The target is the plasmid maintenance system killer protein from Actinomycetes.

Target sequence: MEAGMLLIYDNEGLRRLAVDAAFRPIEWEPDLVRSYRQKLQSLFAARDREDLRQVASLDLRAENGRDGTRCSIRLVNGSRLLLTFDDSKTDQVTVVAIVGSSMREAAS

Starting nanobody sequence: EVQLVESGGGLVQAGGSLRLSCAASGFTFSSYAMGWYRQAPGKQRVVVASIFESGFTFYPDSVKGRFTISRDNAKNTVYLQMNSLKPEDTAVYYCAKLSSKVGLLPAHWGQGTQVTVSS

Co-folded model of the target and the binder:
Amino acid sequence: MEAGMLLIYDNEGLRRLAVDAAFRPIEWEPDLVRSYRQKLQSLFAARDREDLRQVASLDLRAENGRDGTRCSIRLVNGSRLLLTFDDSKTDQVTVVAIVGSSMREAAS
Amino acid sequence: EVQLVESGGGLVQAGGSLRLSCAASGFTFSSYAMGWYRQAPGKQRVVVASIFESGFTFYPDSVKGRFTISRDNAKNTVYLQMNSLKPEDTAVYYCAKLSSKVGLLPAHWGQGTQVTVSS
């Protein structure tokens, strides 16, 4: 087994969405969840951010930040996955949030 | 009780600027991501900016480079600076407190403030 990037999740819901098949949030469309999980596989398989830049379908973009550590990648239906990189830990990426142009409201 | 009160909307000529404010109360402001959304007549409400408790910001391509979201945790206030406004930016703008449960979905909304951009 080749080592890939370590994925750190900024909140428990993102981690559960990735790894817990029994966690089935109604707020997210199944296609979006499937896209999220597929893209996490791509992150896991990469050695570093430079590998990710070579994958055109990810469409890695710098979002803001003084050194380009705050990035996003493409999900389905115009949604994106927000990521943060740490230049001192090049084999690690933080999964920050799923964002999109139109999103379901959380249950109040 | 969560309360979000938007202000700063109005009528402005194309190319102009406006600064929206959203005063928040009833929750630990610094612990939550906040967002600005807009809704044009007959359209769905869509995100135009998000700001996370870490300071990470996100913008869709339609406003990137023109809109800037910021927050002041001491004043429990989130701002949206809108520059180079276009007629297609005309909408009701809503402040939102985002949920921390599953991802960051809007959970509470303000009443909205109208922004009208004329040619």
């Amino acid at each position: 087994m080749e080592a890939g990037m370590l994925l750190i999740y900024d909140n428990e819901g993102l981690r559960r969405l990735a790894v817990d098949a029994a966690f089935r949030p109604i707020e997210w469309e199944p296609d979006l969840v499937r896209s999220y999980r597929q893209k996490l596989q791509s992150l896991f398989a990469a050695r570093d951010r430079e590998d990710l830049r070579q994958v055109a379908s990810l469409d890695l973009r710098a979002e803001n930040g003084r050194d380009g550590t705050r990035c996003s990648i493409r999900l389905v239906n115009g949604s994106r996955l927000l990521l943060t990189f740490d230049d001192s830990k090049t084999d690690q990426v933080t999964v920050v949030a799923i964002v999109g142009s139109s999103m379901r409201e959380a249950a109040s | 009780e969560v309360q979000l009160v938007e202000s700063g909307g109005g009528l402005v000529q194309a190319g102009g600027s406006l600064r929206l404010s959203c005063a928040a109360s009833g929750f630990t402001f610094s612990s939550y991501a906040m967002g600005w959304y807009r809704q044009a007549p007959g359209k769905q409400r869509v995100v135009v900016a998000s700001i996370f408790e870490s300071g990470f910001t996100f913008y869709p391509d339609s406003v990137k480079g023109r809109f800037t979201i910021s927050r002041d945790n001491a004043k429990n206030t989130v701002y949206l600076q809108m520059n180079s406004l276009k007629p297609e930016d005309t909408a009701v703008y809503y402040c939102a407190k985002l949920s921390s449960k599953v991802g960051l979905l809007p959970a509470h909304w303000g009443q909205g403030t109208q922004v009208t951009v004329s040619s």

Every structure and binding outcome we discuss is a computational prediction, and none is a measurement.

## Round 1: F56Y

We begin in the binder's CDR2, where Phe56 rests against the target's Glu63, Arg70, Leu82 and Val96. F56Y adds a hydroxyl to its ring. The variant is predicted to bind far worse, with no reliable pose. Burying a polar group in this partly hydrophobic site may be costly. The starting design remains the incumbent, our best so far.

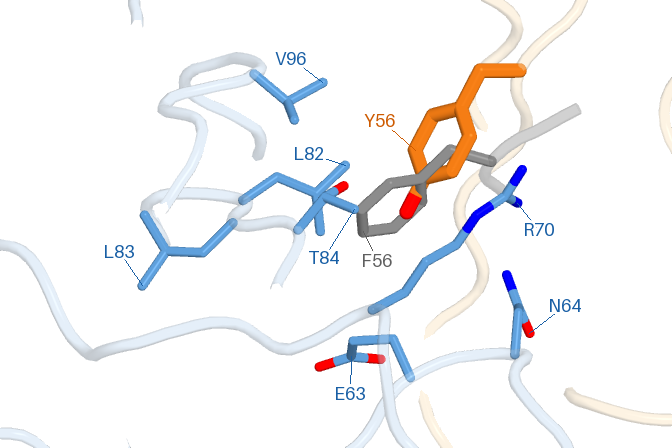
F56Y, with the old side chain gray, the new one orange, and target residues including Glu63, Arg70, Leu82 and Val96 blue. These views use one predicted model apiece and draw its polar contacts as dashes; the text counts only contacts that most of the models share.

## Round 2: S99W

In CDR3, S99W replaces a serine that just brushes the target's Ala106. This is a far poorer predicted binder. It has no dependable placement, perhaps because the rigid indole finds too little room.

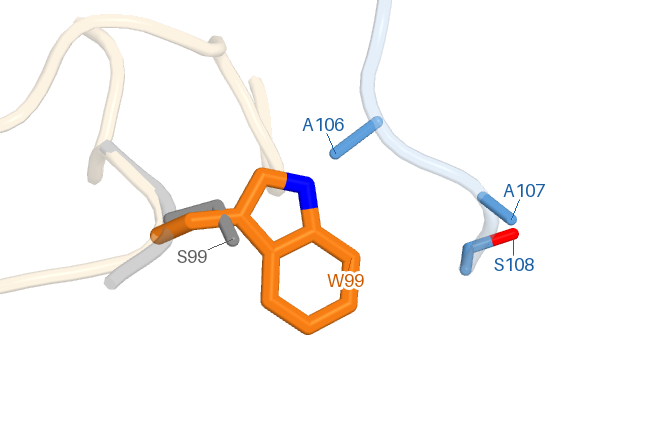
S99W, overlaid on the earlier design's pose, near target Ala106, Ala107 and Ser108.

## Round 3: F56N/L105Y

F56N/L105Y changes both Phe56, beside the target's Leu82 and Val96, and CDR3's Leu105, which contacts target Glu27, Trp28, Met103 and Ala106. The pair is predicted to bind far worse. No convincing complex forms, and this round cannot divide the blame.

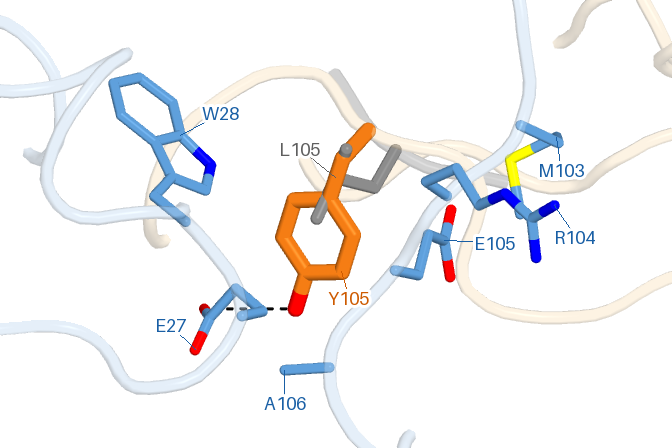
L105Y among target Glu27, Trp28, Met103 and Ala106.

## Round 4: L105M

L105M alone puts a flexible, unbranched chain where leucine meets the target's Trp28 and Met103. It is predicted to bind worse, and its pose is uncertain. Both residues are hydrophobic, so shape probably matters here.

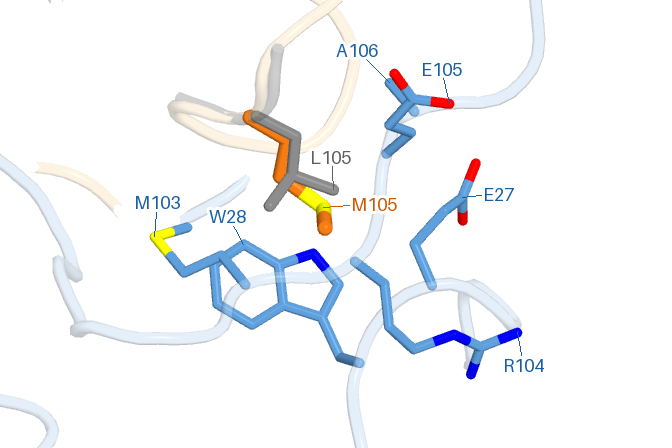
L105M beside target Glu27, Trp28 and Met103.

## Round 5: F56G/L105P

F56G/L105P removes the ring lying on target Leu82 and swaps the leucine on target Trp28 for proline. We get a far poorer predicted binder with no trustworthy pose. Lost packing or altered backbone geometry at either position could be responsible.

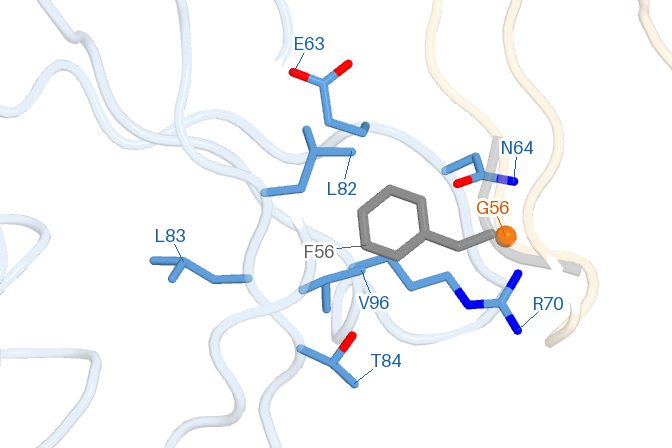
F56G, overlaid on the earlier design's pose, with target Glu63, Arg70, Leu82 and Val96.

## Round 6: F56Y/G103Y

F56Y/G103Y introduces two tyrosines, one facing target Leu82 and Val96, the other replacing a CDR3 glycine that grazes target Asn11 and Trp28. The variant is predicted to bind far worse and cannot be reliably placed. Since F56Y does that alone, we learn little about Gly103.

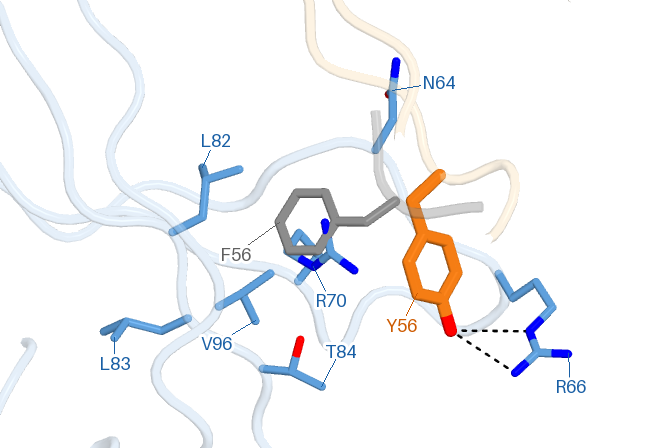
F56Y near target Asn64, Arg70, Leu82 and Val96.

## Round 7: F56Q

F56Q offers a polar amide to the target's Glu63, Arg70, Leu82 and Val96 in place of the ring. It is a far poorer predicted binder, without a settled pose. Glutamine presumably cannot replace that broad nonpolar surface.

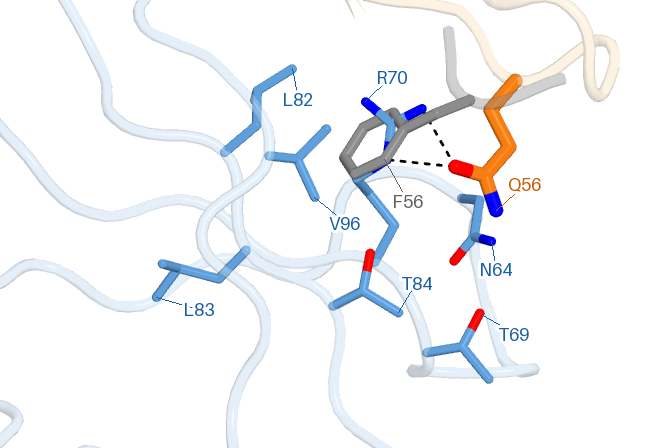
F56Q with target Arg70, Leu82, Thr84 and Val96.

## Round 8: V102P

V102P alters a CDR3 valine that touches target Phe23, Pro25 and Trp28 and makes a backbone hydrogen bond to that tryptophan. Predicted binding is about the same. Proline keeps these interactions and also reaches target Gly13, apparently serving as a similar small nonpolar group. The incumbent stays.

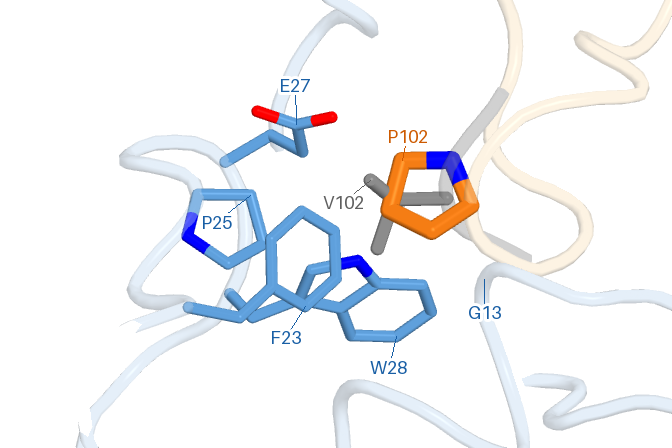
V102P against target Gly13, Phe23, Pro25 and Trp28.

## Round 9: F52L

F52L shrinks a CDR2 residue that sits on the target's Leu82 and Ala97. The variant is predicted to bind far better and becomes the incumbent. Leu52 only skims target Leu82 and Val96, but the binder's Leu104 gains a backbone-to-backbone hydrogen bond with target Ile98. Removing bulk may let CDR3 settle against that strand.

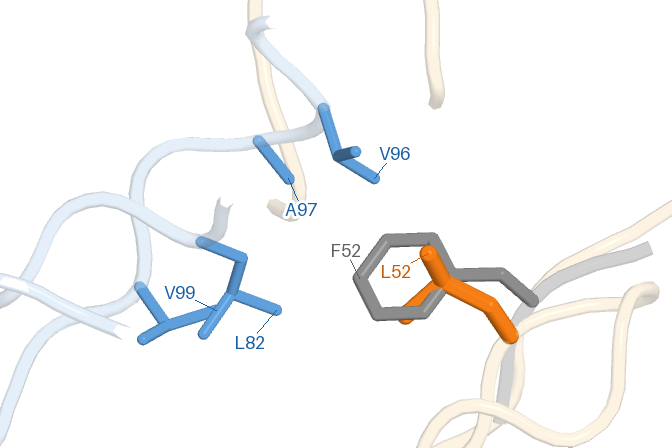
F52L beside target Leu82, Val96, Ala97 and Val99.

## Round 10: V102S

With F52L carried forward, the binder's Val102 leans only on target Trp28. V102S makes it smaller and polar, and the result is a poorer predicted binder. Serine makes only glancing contacts, and the binder's Leu105 loses its packing against target Glu105. The site seems to prefer a nonpolar side chain.

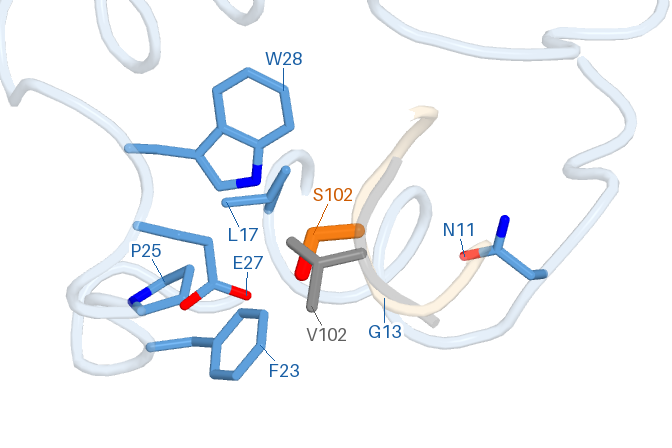
V102S near target Asn11, Gly13, Glu27 and Trp28.

## Round 11: P106N

P106N replaces a CDR3 proline that lies against target Arg104 and Glu105 and shares a backbone hydrogen bond with target Ala106. It is predicted to bind far worse, and no credible pose emerges. Proline's rigidity may hold the backbone ready for that bond.

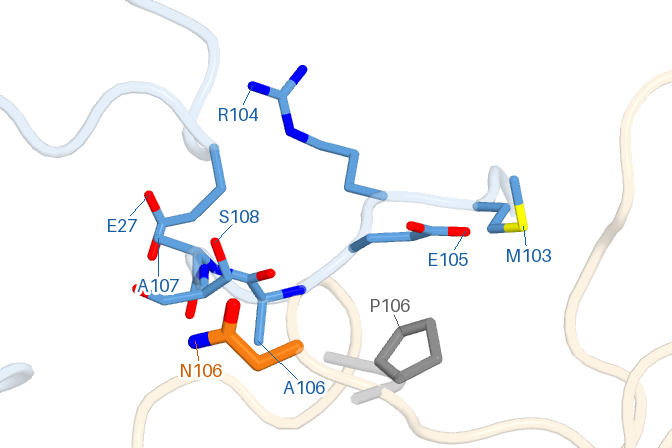
P106N, overlaid on the earlier design's pose, with target Arg104, Glu105 and Ala106.

## Round 12: S99M

S99M lengthens the CDR3 serine lightly touching target Ala106. Predicted binding is essentially unchanged, so we keep the incumbent. Methionine makes fuller contact with that alanine, while the binder's Leu105 slips off target Glu105. The gain and loss may cancel.

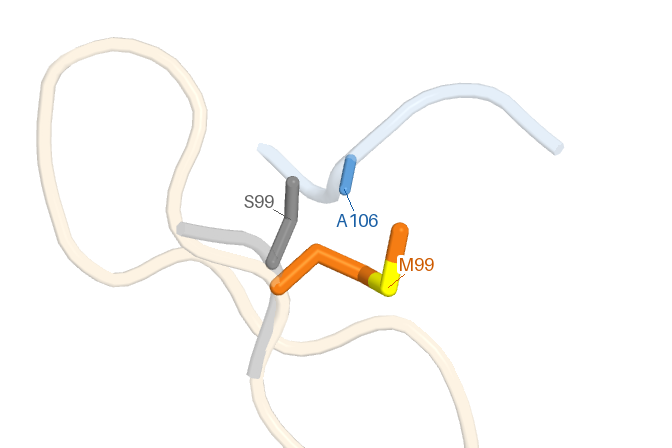
S99M next to target Ala106.

## Round 13: L105F/P106G

L105F/P106G changes neighbors in CDR3. In the incumbent, both contact the target loop from Arg104 to Ala106, and Leu105 also touches target Glu27 and Trp28. The pair is predicted to bind worse. Phe105 rests on target Met103, Gly106 holds no stable contact, and the framework's Trp109 loses its hydrogen bond to target Glu105. Either substitution could be loosening this region.

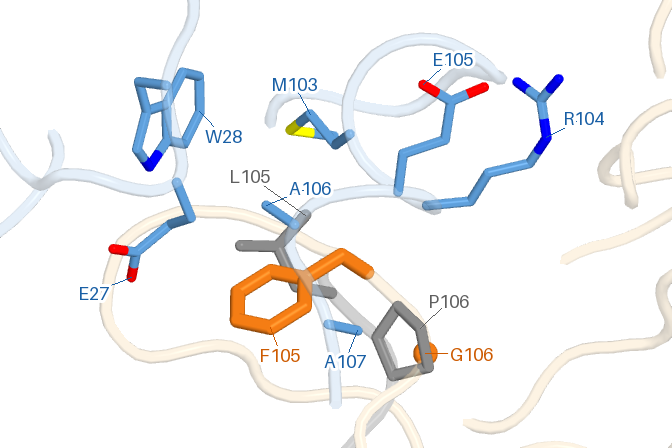
L105F/P106G among target Trp28, Met103, Glu105 and Ala106.

## Round 14: L105Y

L105Y by itself replaces the leucine bridging target Trp28 and the loop around target Glu105. It gives a poorer predicted binder. Tyrosine contacts target Glu27 and Met103, and the binder's Trp109 again loses its hydrogen bond. An aromatic ring likely fits badly between these target loops.

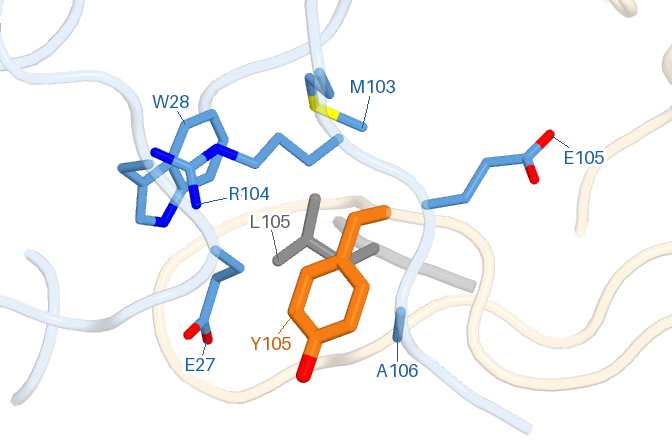
L105Y with target Glu27, Trp28, Met103 and Glu105.

## Round 15: V102M

V102M puts a longer nonpolar chain where valine meets target Trp28. The variant is predicted to bind about as well as the incumbent, which stays. Methionine adds target Phe23, Pro25 and Glu27, but the binder's Leu105 loses contact with target Glu105, possibly offsetting the benefit.

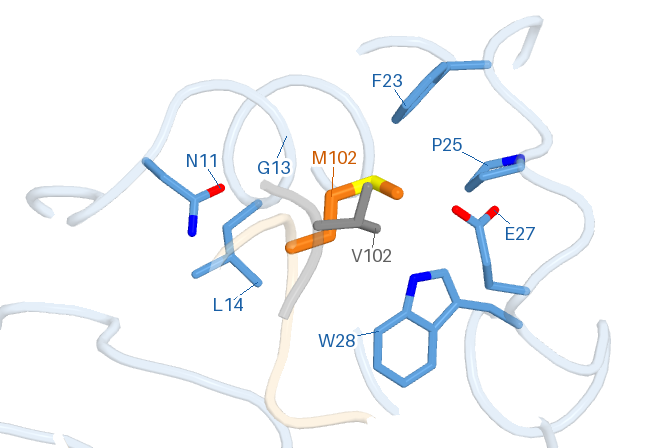
V102M against target Phe23, Pro25, Glu27 and Trp28.

## Round 16: F56E

F56E places a negative charge where the CDR2 ring touches target Glu63, Arg70, Leu82 and Val96. It is predicted to bind far worse, with no clear docking position. Any attraction to the arginine is probably outweighed by lost hydrophobic packing and the nearby target glutamate.

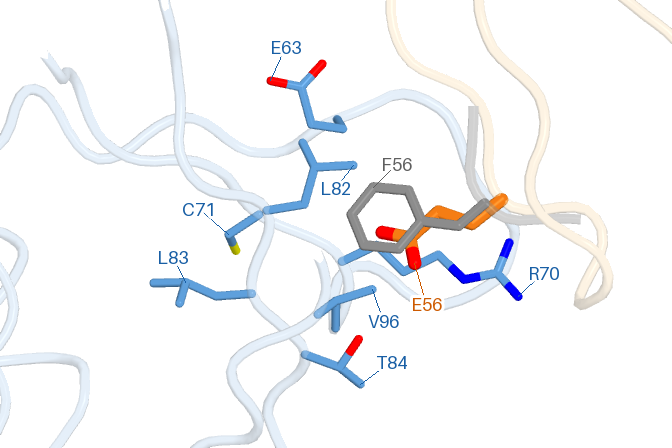
F56E, overlaid on the earlier design's pose, among target Glu63, Arg70, Leu82 and Val96.

## Round 17: V102L

V102L adds one carbon to the branched side chain resting on target Trp28. This is a better predicted binder and our new incumbent. Leucine contacts target Gly13, Phe23, Pro25, Glu27 and Trp28, with a backbone hydrogen bond to the tryptophan. It seems to fill the site without the loss elsewhere that accompanies methionine.

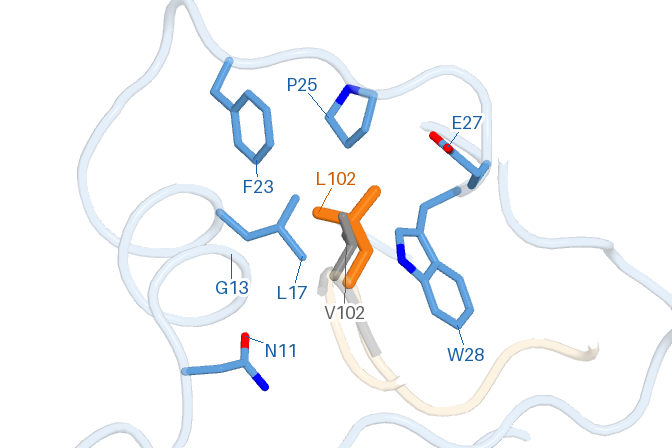
V102L amid target Gly13, Phe23, Pro25, Glu27 and Trp28.

## Round 18: F58W/S100N

On top of F52L/V102L comes F58W/S100N. CDR2's Phe58 lies on target Glu63, Arg80, Leu82 and Val99, while CDR3's Ser100 has a backbone hydrogen bond to target Asn11. The pair is predicted to bind better and becomes the incumbent.

Trp58 keeps the old ring's contacts and adds target Gly100, whereas Asn100 merely brushes target Asn11. The binder's Val47 also reaches target Gly100, and its Lys101 gains a backbone hydrogen bond with target Gly13. In exchange, binder residues Phe56, Thr57 and Leu105 lose interactions with target Leu83, Asn64 and Arg104, respectively. The larger ring or a shift in CDR3 could help, but neither substitution is tested alone.

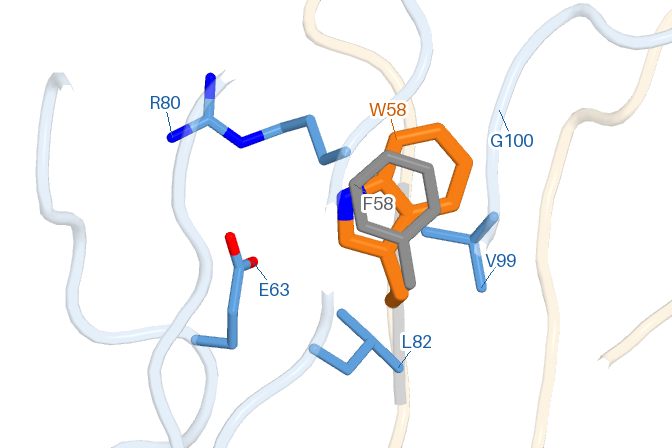
F58W beside target Glu63, Arg80, Leu82, Val99 and Gly100.

## What the predictions favor

The best design overall carries F52L/F58W/S100N/V102L and is predicted to bind far better than the start, with a confidently modelled interface.

Its sequence: EVQLVESGGGLVQAGGSLRLSCAASGFTFSSYAMGWYRQAPGKQRVVVASILESGFTWYPDSVKGRFTISRDNAKNTVYLQMNSLKPEDTAVYYCAKLSNKLGLLPAHWGQGTQVTVSS

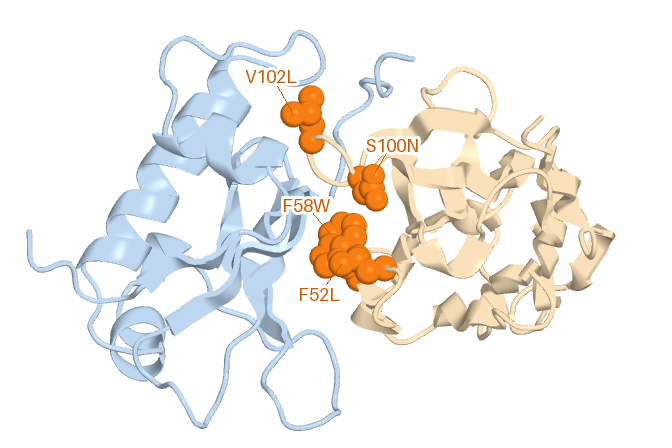
The whole final complex, with the target pale blue, the binder pale orange and the side chains that differ from the start as orange spheres.

In the binder's CDR2, the predictions favor aromatic rings over the target strands bearing Leu82, Val96 and Val99. That means phenylalanine at 56, and tryptophan at 58, though the latter is supported only together with Asn100. At 52, they prefer the smaller leucine to phenylalanine.

In CDR3, they favor leucines at 102 and 105, both against target Trp28, and proline at 106, bonded through its backbone to target Ala106. Other modelled supports go untested by substitution: binder Leu104 on target Ala97 and Val99, Trp109 on target Glu105, and salt bridges from framework Asp61 and Lys64 to target Arg61 and Glu63.

In the binder, the predictions argue against polar or charged groups at 56, even tyrosine's hydroxyl, and against tryptophan at 99, serine at 102, methionine or tyrosine at 105, and giving up the proline at 106.